The target was a DUF960 domain-containing protein from Brevibacillus: MEARKMFSTDRYVTRGVNEVVPIELQRMLWSILEKRQVRGDQLDHLQIFELSAEWVDGEPLQKVLNRQEQPFHEEVIYVDHTENLAIGVTVWIIDSGTYSTALLPEEY

The starting binder was a nanobody of 116 residues: QLQLVESGGGLVQAGGSMRLSCAASGTISGFVMGWHRQAPGKQRELVAKVLDSFPGYDDSVKGRFTISRDNTKNTVYLQMNSLKVEDTAVYYCAAWLPLSEPPDYWGQGTQVTVSS

In silico complex, binder last:
């Protein structure tokens, strides 16, 4: 039996996410899941991204906390590109089988 | 096709409690599961929903109703406490994929009657 490749089908983004998350950071969120799939992680259908900043030497660095419930997984990723930060935002990415969607938690 | 069957409804006095169950014919993993209700002369309205561990409630029932799910039994529950006469309605179990409105699947409904 082959494991189903997740998050690789048609990808959609809600208006809410487009309004608060820069496109470059949106692409990074999908890339995080792609990298986890390649390294053999077991991905949950609901992926949670908590977006914040961490200050290093007086400069803000984009911090992305990716987590899932089943199996439990948490991972912090720092993003070097700095022009447009997203802070205090949670994004969900849900794999619905034939498509995947990035949305704000209140939009489900 | 997913079939949903509600149970647990009936007559209860105001201030009382009641628990509704919804048994699904197949896996509910990946679905938003929810309860809607329709009172006489009113439109069907969402009462509670749950995606994985994340519940959502209509303001009229917050703090009184609790939705829960058991994916291993393909079952969804609605615990209703501190019932009021205005909670009288037919309660429907529903299932849908996130962001897919209206619900894809509905149960037949179970009557809840709250007497004063």
């Amino acid at each position: 039996m082959e494991a189903r490749k997740m998050f690789s089908t048609d990808r959609y983004v809600t208006r809410g996410v487009n309004e608060v998350v820069p496109i470059e950071l949106q692409r990074m969120l999908w890339s995080i899941l792609e990298k986890r799939q390649v390294r053999g992680d077991q991905l949950d259908h609901l992926q949670i991204f908590e977006l914040s900043a961490e200050w290093v030497d007086g400069e803000p660095l984009q911090k992305v906390l990716n987590r899932q419930e089943q199996p439990f997984h948490e991972e912090v990723i720092y993003v070097d590109h700095t022009e447009n930060l997203a802070i205090g935002v949670t994004v969900w990415i849900i794999d619905s089988g034939t498509y995947s969607t990035a949305l704000l938690p209140e939009e489900y | 096709q997913l079939q949903l069957v509600e149970s647990g409804g009936g007559l209860v006095q105001a201030g009382g409690s009641m628990r509704l169950s919804c048994a699904a014919s197949g896996t509910i993993s990946g679905f938003v599961m929810g309860w809607h209700r329709q009172a006489p002369g009113k439109q069907r309205e969402l009462v509670a929903k749950v995606l994985d561990s994340f519940p959502g409630y209509d303001d009229s029932v917050k703090g009184r109703f609790t939705i829960s799910r058991d994916n291993t039994k393909n079952t969804v529950y609605l615990q209703m406490n501190s019932l009021k006469v205005e909670d009288t309605a037919v309660y429907y179990c529903a299932a849908w994929l996130p962001l897919s409105e209206p619900p894809d699947y509905w149960g037949q409904g179970t009557q809840v009657t709250v007497s004063s």

The target site comprised strand residues Leu46, Ile48, Trp92, Ile94, Thr101 and Leu103, helical Glu107, and loop residues including Asp44, His45, Glu69, Tyr99 and Tyr108. The binder engaged it mainly through its CDR2 and CDR3 loops. Numbering is sequential along each chain and follows no antibody scheme.

All structures and binding changes were computed, and none was measured in the laboratory. Each variant was built from and compared with the best design so far, called the reference.

## Variant 1: V50D and L51H

The binder bearing V50D and L51H was predicted to fall far below the reference. Binder Leu51 had rested against target Trp92 and Tyr108, while Val50 only grazed the latter. Polar replacements probably suited this aromatic surface poorly, but the variant could not be placed reliably.

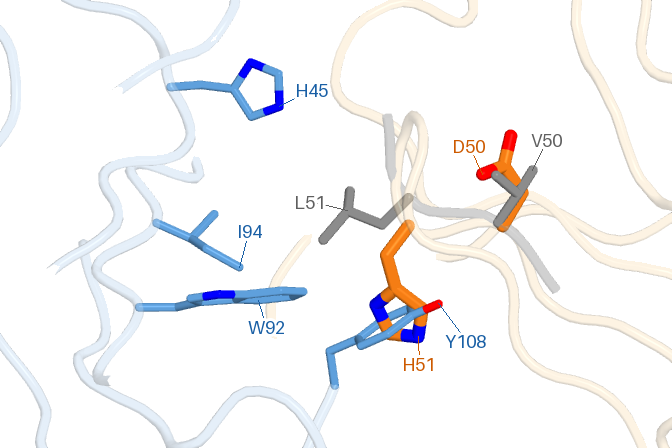
V50D and L51H on the reference pose near target His45, Trp92, Ile94 and Tyr108, with old side chains gray, new ones orange and target residues blue. Here and below, any dashes link polar atoms that lie close in one sampled model; the description keeps to bonds found in a majority of the models.

## Variant 2: V50I

V50I gave a large loss in predicted affinity. The edit added just one methylene group, yet left the binding geometry uncertain. The valine's marginal contact with target Tyr108 did not explain this sensitivity.

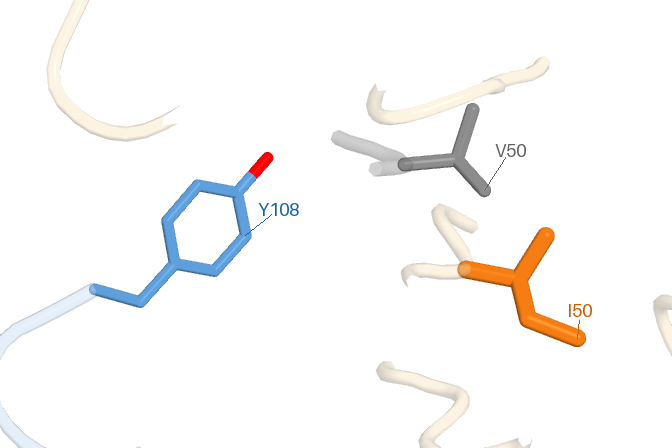
V50I beside target Tyr108.

## Variant 3: P55G

In silico, the affinity of the P55G variant declined sharply. Proline had brushed target Tyr108, whereas glycine kept no stable contact, and binder Asp52 lost its hydrogen bond to target His45. Proline's rigidity may have held CDR2 in shape.

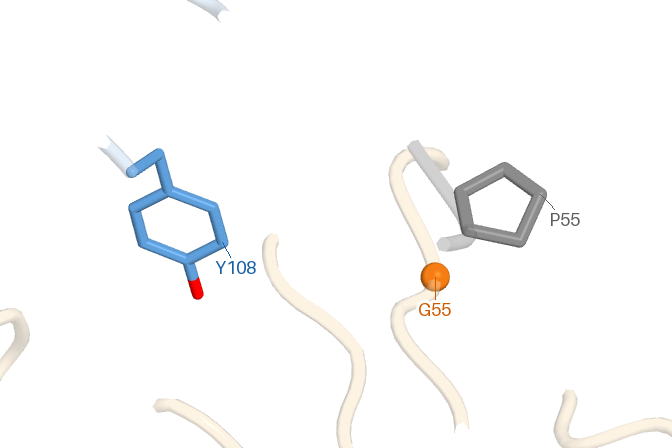
P55G beside target Tyr108.

## Variant 4: D52S and S53N

Against the target, the D52S and S53N variant was predicted to perform worse than the reference. Binder Asp52 and Ser53 had hydrogen-bonded to target His45 and Glu69, respectively. The new serine lay against target Leu46, and the asparagine hardly reached Glu69. Losing these bonds apparently outweighed removing a negative charge near target Asp44 and Glu69.

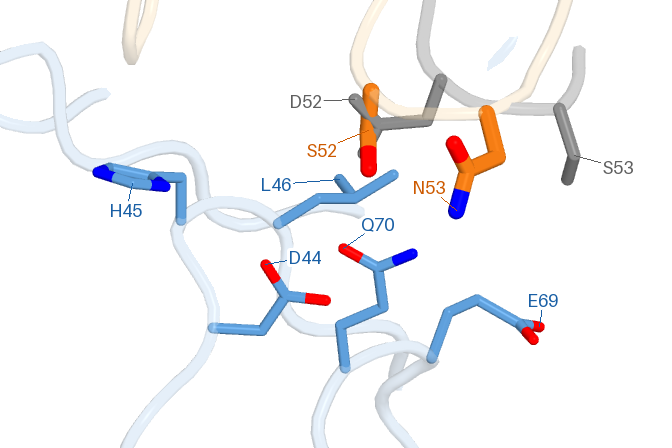
D52S and S53N among target Asp44, His45, Leu46 and Glu69.

## Variant 5: L51W and F54Y

The computed change for L51W with F54Y was a large decrease in binding. Both original residues had contacted target Trp92, and the phenylalanine also met Leu46, Ile48 and Glu69. Enlarging both may have crowded the interface, although no dependable structure emerged to show it.

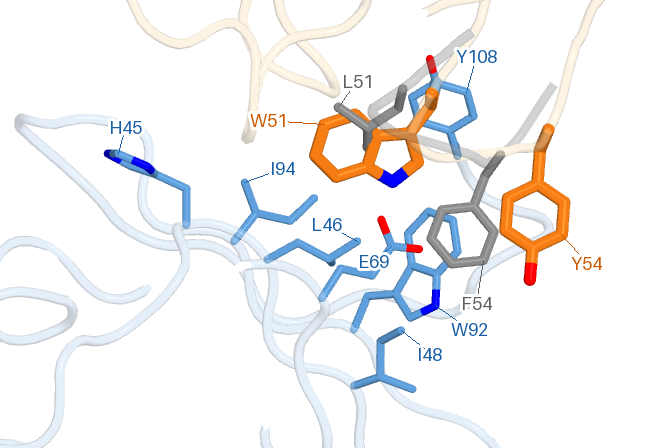
L51W and F54Y with target Leu46, Ile48, Trp92 and Tyr108.

## Variant 6: G56D and P98A

In the computational screen, G56D with P98A was predicted to weaken binding greatly. Binder Gly56 had skimmed target Tyr108, and binder Pro98 had covered target Ile94. The variant's placement was uncertain, and either the added charge or the lost proline ring could have been responsible.

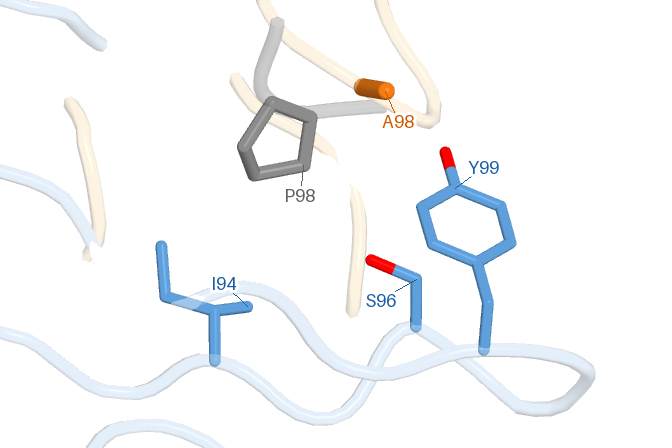
P98A on the reference pose near target Ile94, Ser96 and Tyr99.

## Variant 7: D52E

The binder bearing D52E was predicted to underperform the reference. Glutamate kept the charge but settled against target Leu46 without the hydrogen bond to His45, and binder Phe54 lost contact with target Glu69. New contacts elsewhere did not compensate, suggesting that aspartate's shorter reach mattered.

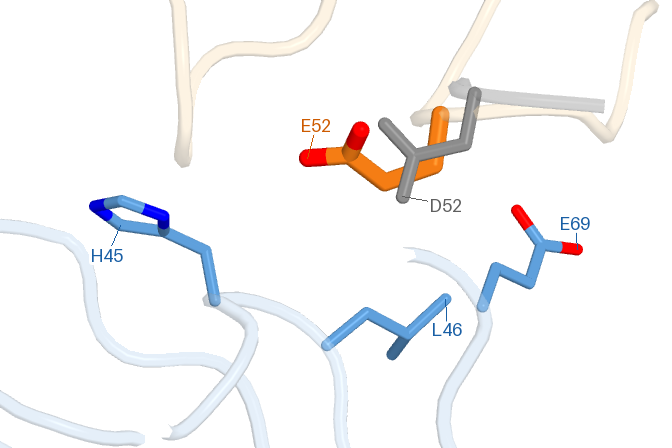
D52E with target His45, Leu46 and Glu69.

## Variant 8: F54Y

F54Y gave a gain in predicted affinity and became the reference. Tyrosine retained the packing against target Leu46, Ile48 and Trp92. The binder shifted, so that its Asp52 and Ser53 gained contacts with target Glu69, while its Val32 packing and Lys49 hydrogen bond to target Tyr108 disappeared. The benefit may have come from this repositioning.

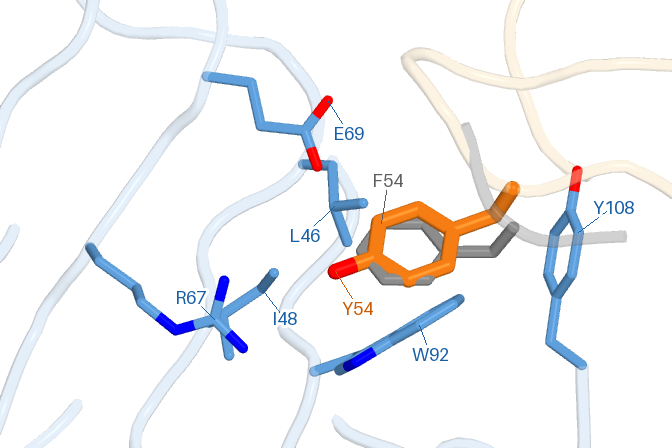
F54Y among target Leu46, Ile48, Glu69 and Trp92.

## Variant 9: L51H and S53V

In silico, affinity fell steeply with L51H and S53V, and no reliable complex was obtained. Histidine replaced a leucine that had touched target Leu46 and Tyr108, while valine removed a hydroxyl bonded to target Glu69. Each edit plausibly mismatched the polarity of its surroundings.

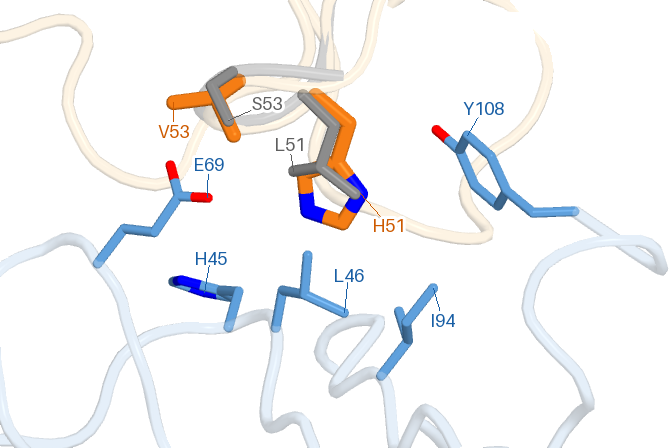
L51H and S53V on the reference pose near target Leu46, Glu69 and Tyr108.

## Variant 10: L51F and Y54V

Against the target, the L51F and Y54V variant was expected to perform far worse than the reference. Valine was probably too short to replace tyrosine across target Leu46, Ile48 and Trp92, and phenylalanine may have overfilled the leucine's space. The modelled complex was too uncertain to tell.

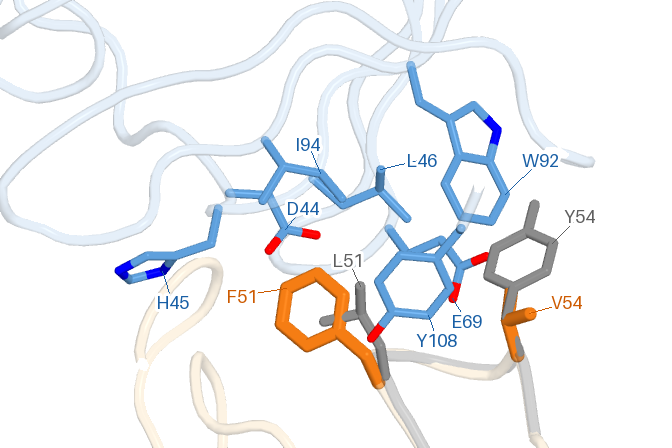
L51F and Y54V on the reference pose near target Leu46, Trp92 and Tyr108.

## Variant 11: S29Y and S100R

The computed change for S29Y with S100R was an increase in binding, and both edits were carried forward. In CDR1, Ser29 had scarcely reached target Gln70, but tyrosine lay against target His45 and hydrogen-bonded to its backbone and to Asp44. Binder Arg100, like the serine before it, only grazed target Tyr99. The binder also shifted, restoring the contacts of its Val32 and Lys49 with target Tyr108. The contacts pointed toward the tyrosine, but neither edit was tested alone.

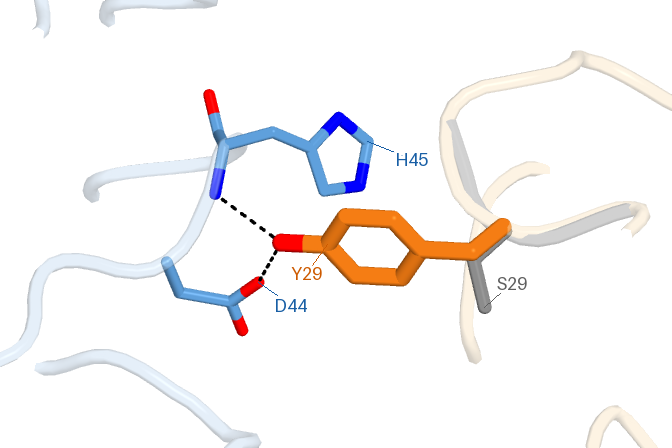
S29Y beside target Asp44 and His45, with the earlier binder laid onto the new pose.

## Variant 12: Y29F and L97G

In the screen, Y29F with L97G was predicted to weaken binding severely. Phenylalanine still touched target His45 but lacked the hydroxyl needed for tyrosine's hydrogen bonds, and binder Asp52 also lost its bond to that histidine. Glycine gave up a faint contact with target Ser96 and may have loosened CDR3.

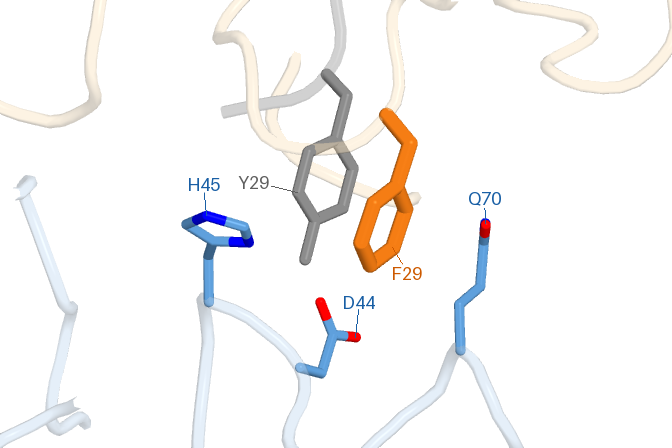
Y29F with target Asp44, His45 and Gln70.

## Variant 13: G30T and S53Y

The binder bearing G30T and S53Y was predicted to trail the reference. Binder Tyr53 leaned against target Glu69 where serine had formed a hydrogen bond. Threonine added packing against target His45, but binder Tyr29 lost its bond to that residue's backbone. Packing seemed a poor substitute for polar contacts here.

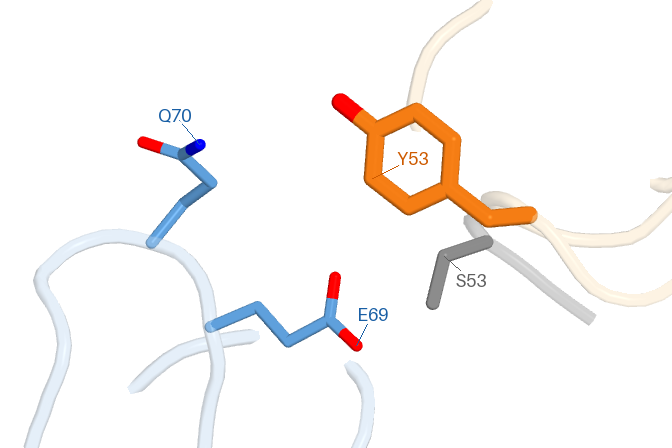
S53Y beside target Glu69 and Gln70.

## Variant 14: Y29F

Y29F alone gave a large loss in predicted affinity. The ring contacted target His45 and Gln70, but the hydrogen bonds to Asp44 and the His45 backbone were gone. Because only a hydroxyl had been removed, this comparison suggested that those bonds supplied much of the tyrosine's value.

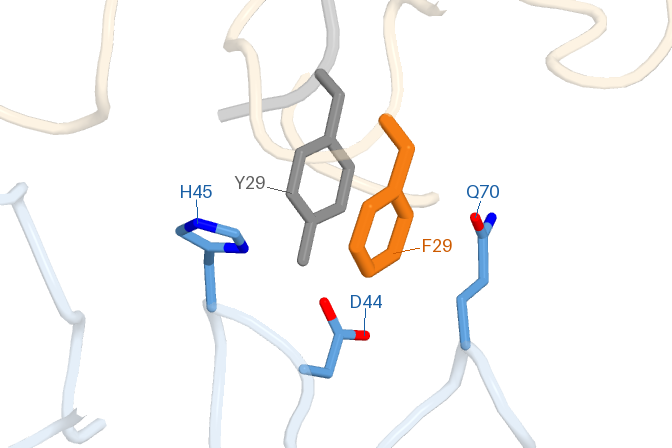
Y29F near target Asp44, His45 and Gln70.

## Variant 15: G30R and Y54M

In silico, affinity dropped far below the reference with G30R and Y54M. Binder Tyr54 had covered the hydrophobic strand residues and, in this reference, hydrogen-bonded to target Arg67. Methionine lacked both ring and hydroxyl, while arginine added bulk near target His45. Without a trustworthy structure, the cause remained open.

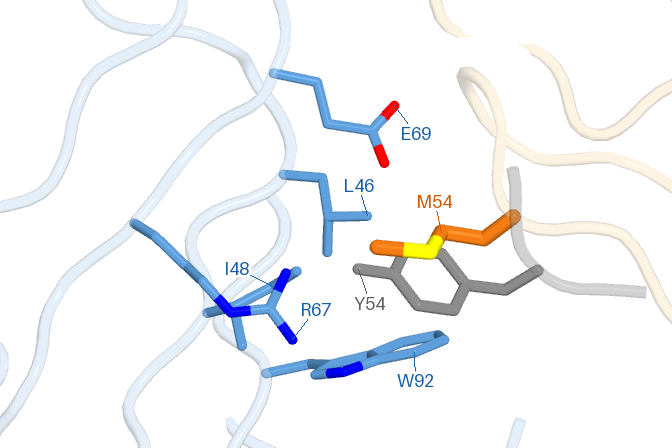
Y54M among target Leu46, Ile48, Arg67 and Trp92.

## Variant 16: V32L and D52N

Against the target, the V32L and D52N variant was predicted to fare much worse than the reference. Leucine, though larger than valine, made less contact with target Tyr108. Asparagine bonded to target Asp44 instead of His45, and binder Leu51 left target Trp92. Any relief of charge repulsion was apparently insufficient to offset these losses.

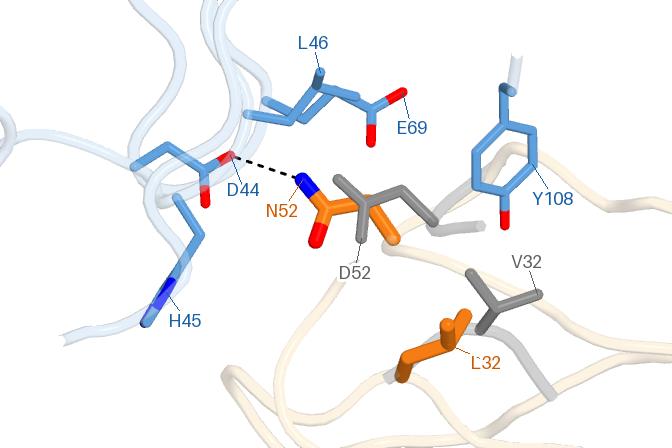
V32L and D52N with target Asp44, His45 and Tyr108.

## Variant 17: Y54F and G56L

The computed change for Y54F with G56L was an increase in binding, making this variant the reference. Leucine supplied a hydrophobic side chain against target Tyr108, which glycine had hardly touched. Phenylalanine gave up the bond to target Arg67, kept the strand contacts and added packing against Glu69. Fuller coverage of target Tyr108 was a plausible explanation, but G56L was not isolated.

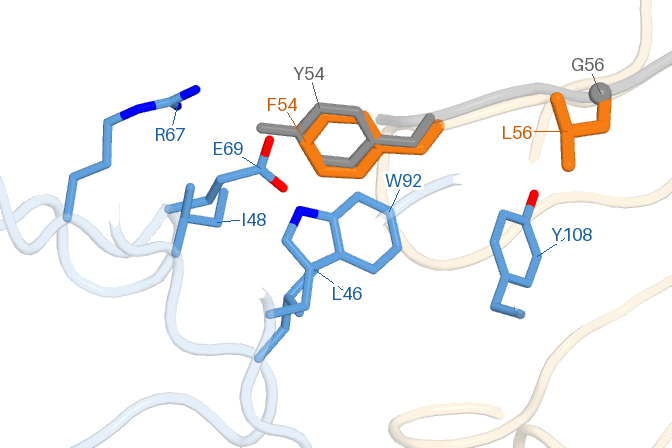
Y54F and G56L with target Arg67, Glu69, Trp92 and Tyr108.

## Variant 18: D52H and P98H

In the screen, D52H with P98H was predicted to weaken binding greatly. Binder His52 made broad contact and bonded to target Asp44, but lacked aspartate's bond to His45. Binder His98 touched target Tyr99 while losing proline's packing against Ile94 and its backbone bond to Tyr99. The particular contacts lost seemed to matter more than those gained.

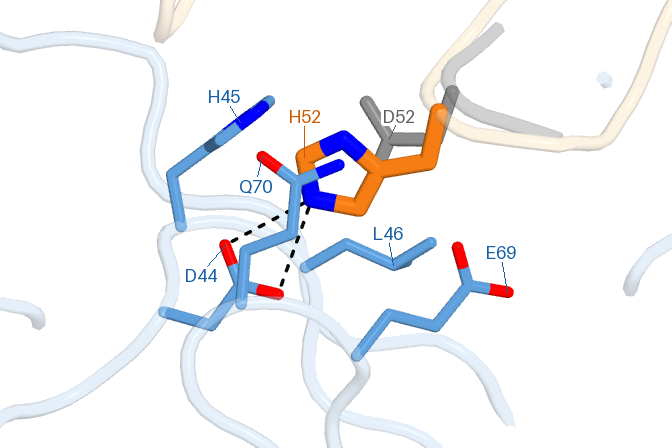
D52H among target Asp44, His45, Leu46, Glu69 and Gln70.

## Variant 19: D52P and F54Y

The binder bearing D52P and F54Y was predicted to fall far short of the reference and could not be positioned with confidence. Proline removed the side chain bonded to target His45 and may have distorted CDR2. It was the likelier cause, since binder Tyr54 had been accommodated earlier, although never alongside Leu56.

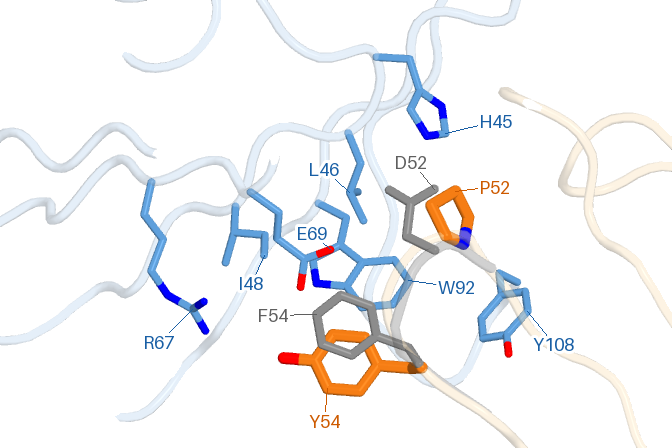
D52P and F54Y on the reference pose near target His45, Leu46, Glu69 and Trp92.

## The design and its interface

The best design overall was variant 17: QLQLVESGGGLVQAGGSMRLSCAASGTIYGFVMGWHRQAPGKQRELVAKVLDSFPLYDDSVKGRFTISRDNTKNTVYLQMNSLKVEDTAVYYCAAWLPLREPPDYWGQGTQVTVSS

It differed from the start by S29Y, G56L and S100R, with position 54 back at phenylalanine. Its predicted binding was far better than that of the start, and its interface was modelled with confidence.

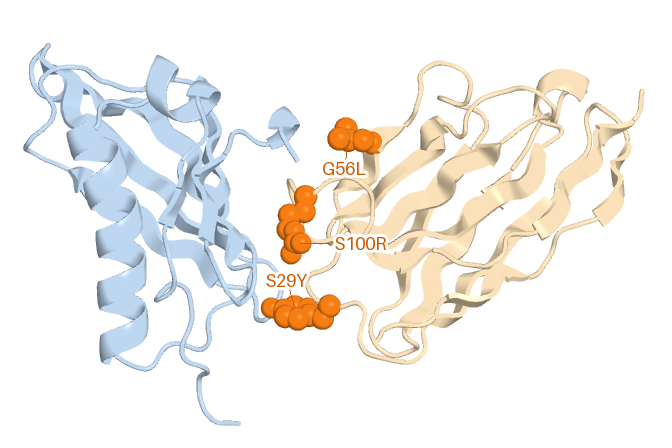
The final complex, with the target pale blue, the binder pale orange and the side chains from S29Y, G56L and S100R as orange spheres.

Over the target's hydrophobic surface, the predictions favored an aromatic ring at binder position 54, facing target Leu46, Ile48 and Trp92. They favored aliphatic side chains at binder positions 32, 51 and 56 around target Tyr108, whose backbone bonded to binder Lys49. In CDR3, Pro98 covered target Ile94, and binder Leu99, which was never varied, covered target Thr101 and Leu103.

At the polar loops, the predictions favored specific hydrogen bonds: binder Tyr29 to target Asp44 and His45, binder Asp52 to target His45, and binder Ser53 to target Glu69. They disfavored removing the hydroxyl of binder Tyr29, and every variant replacing Asp52 fared worse despite that residue's acidic neighbors. They also argued against disturbing binder Val50 or Pro55, however slight their contacts, and against polar or bulkier replacements for Leu51, although these were tested only alongside other edits.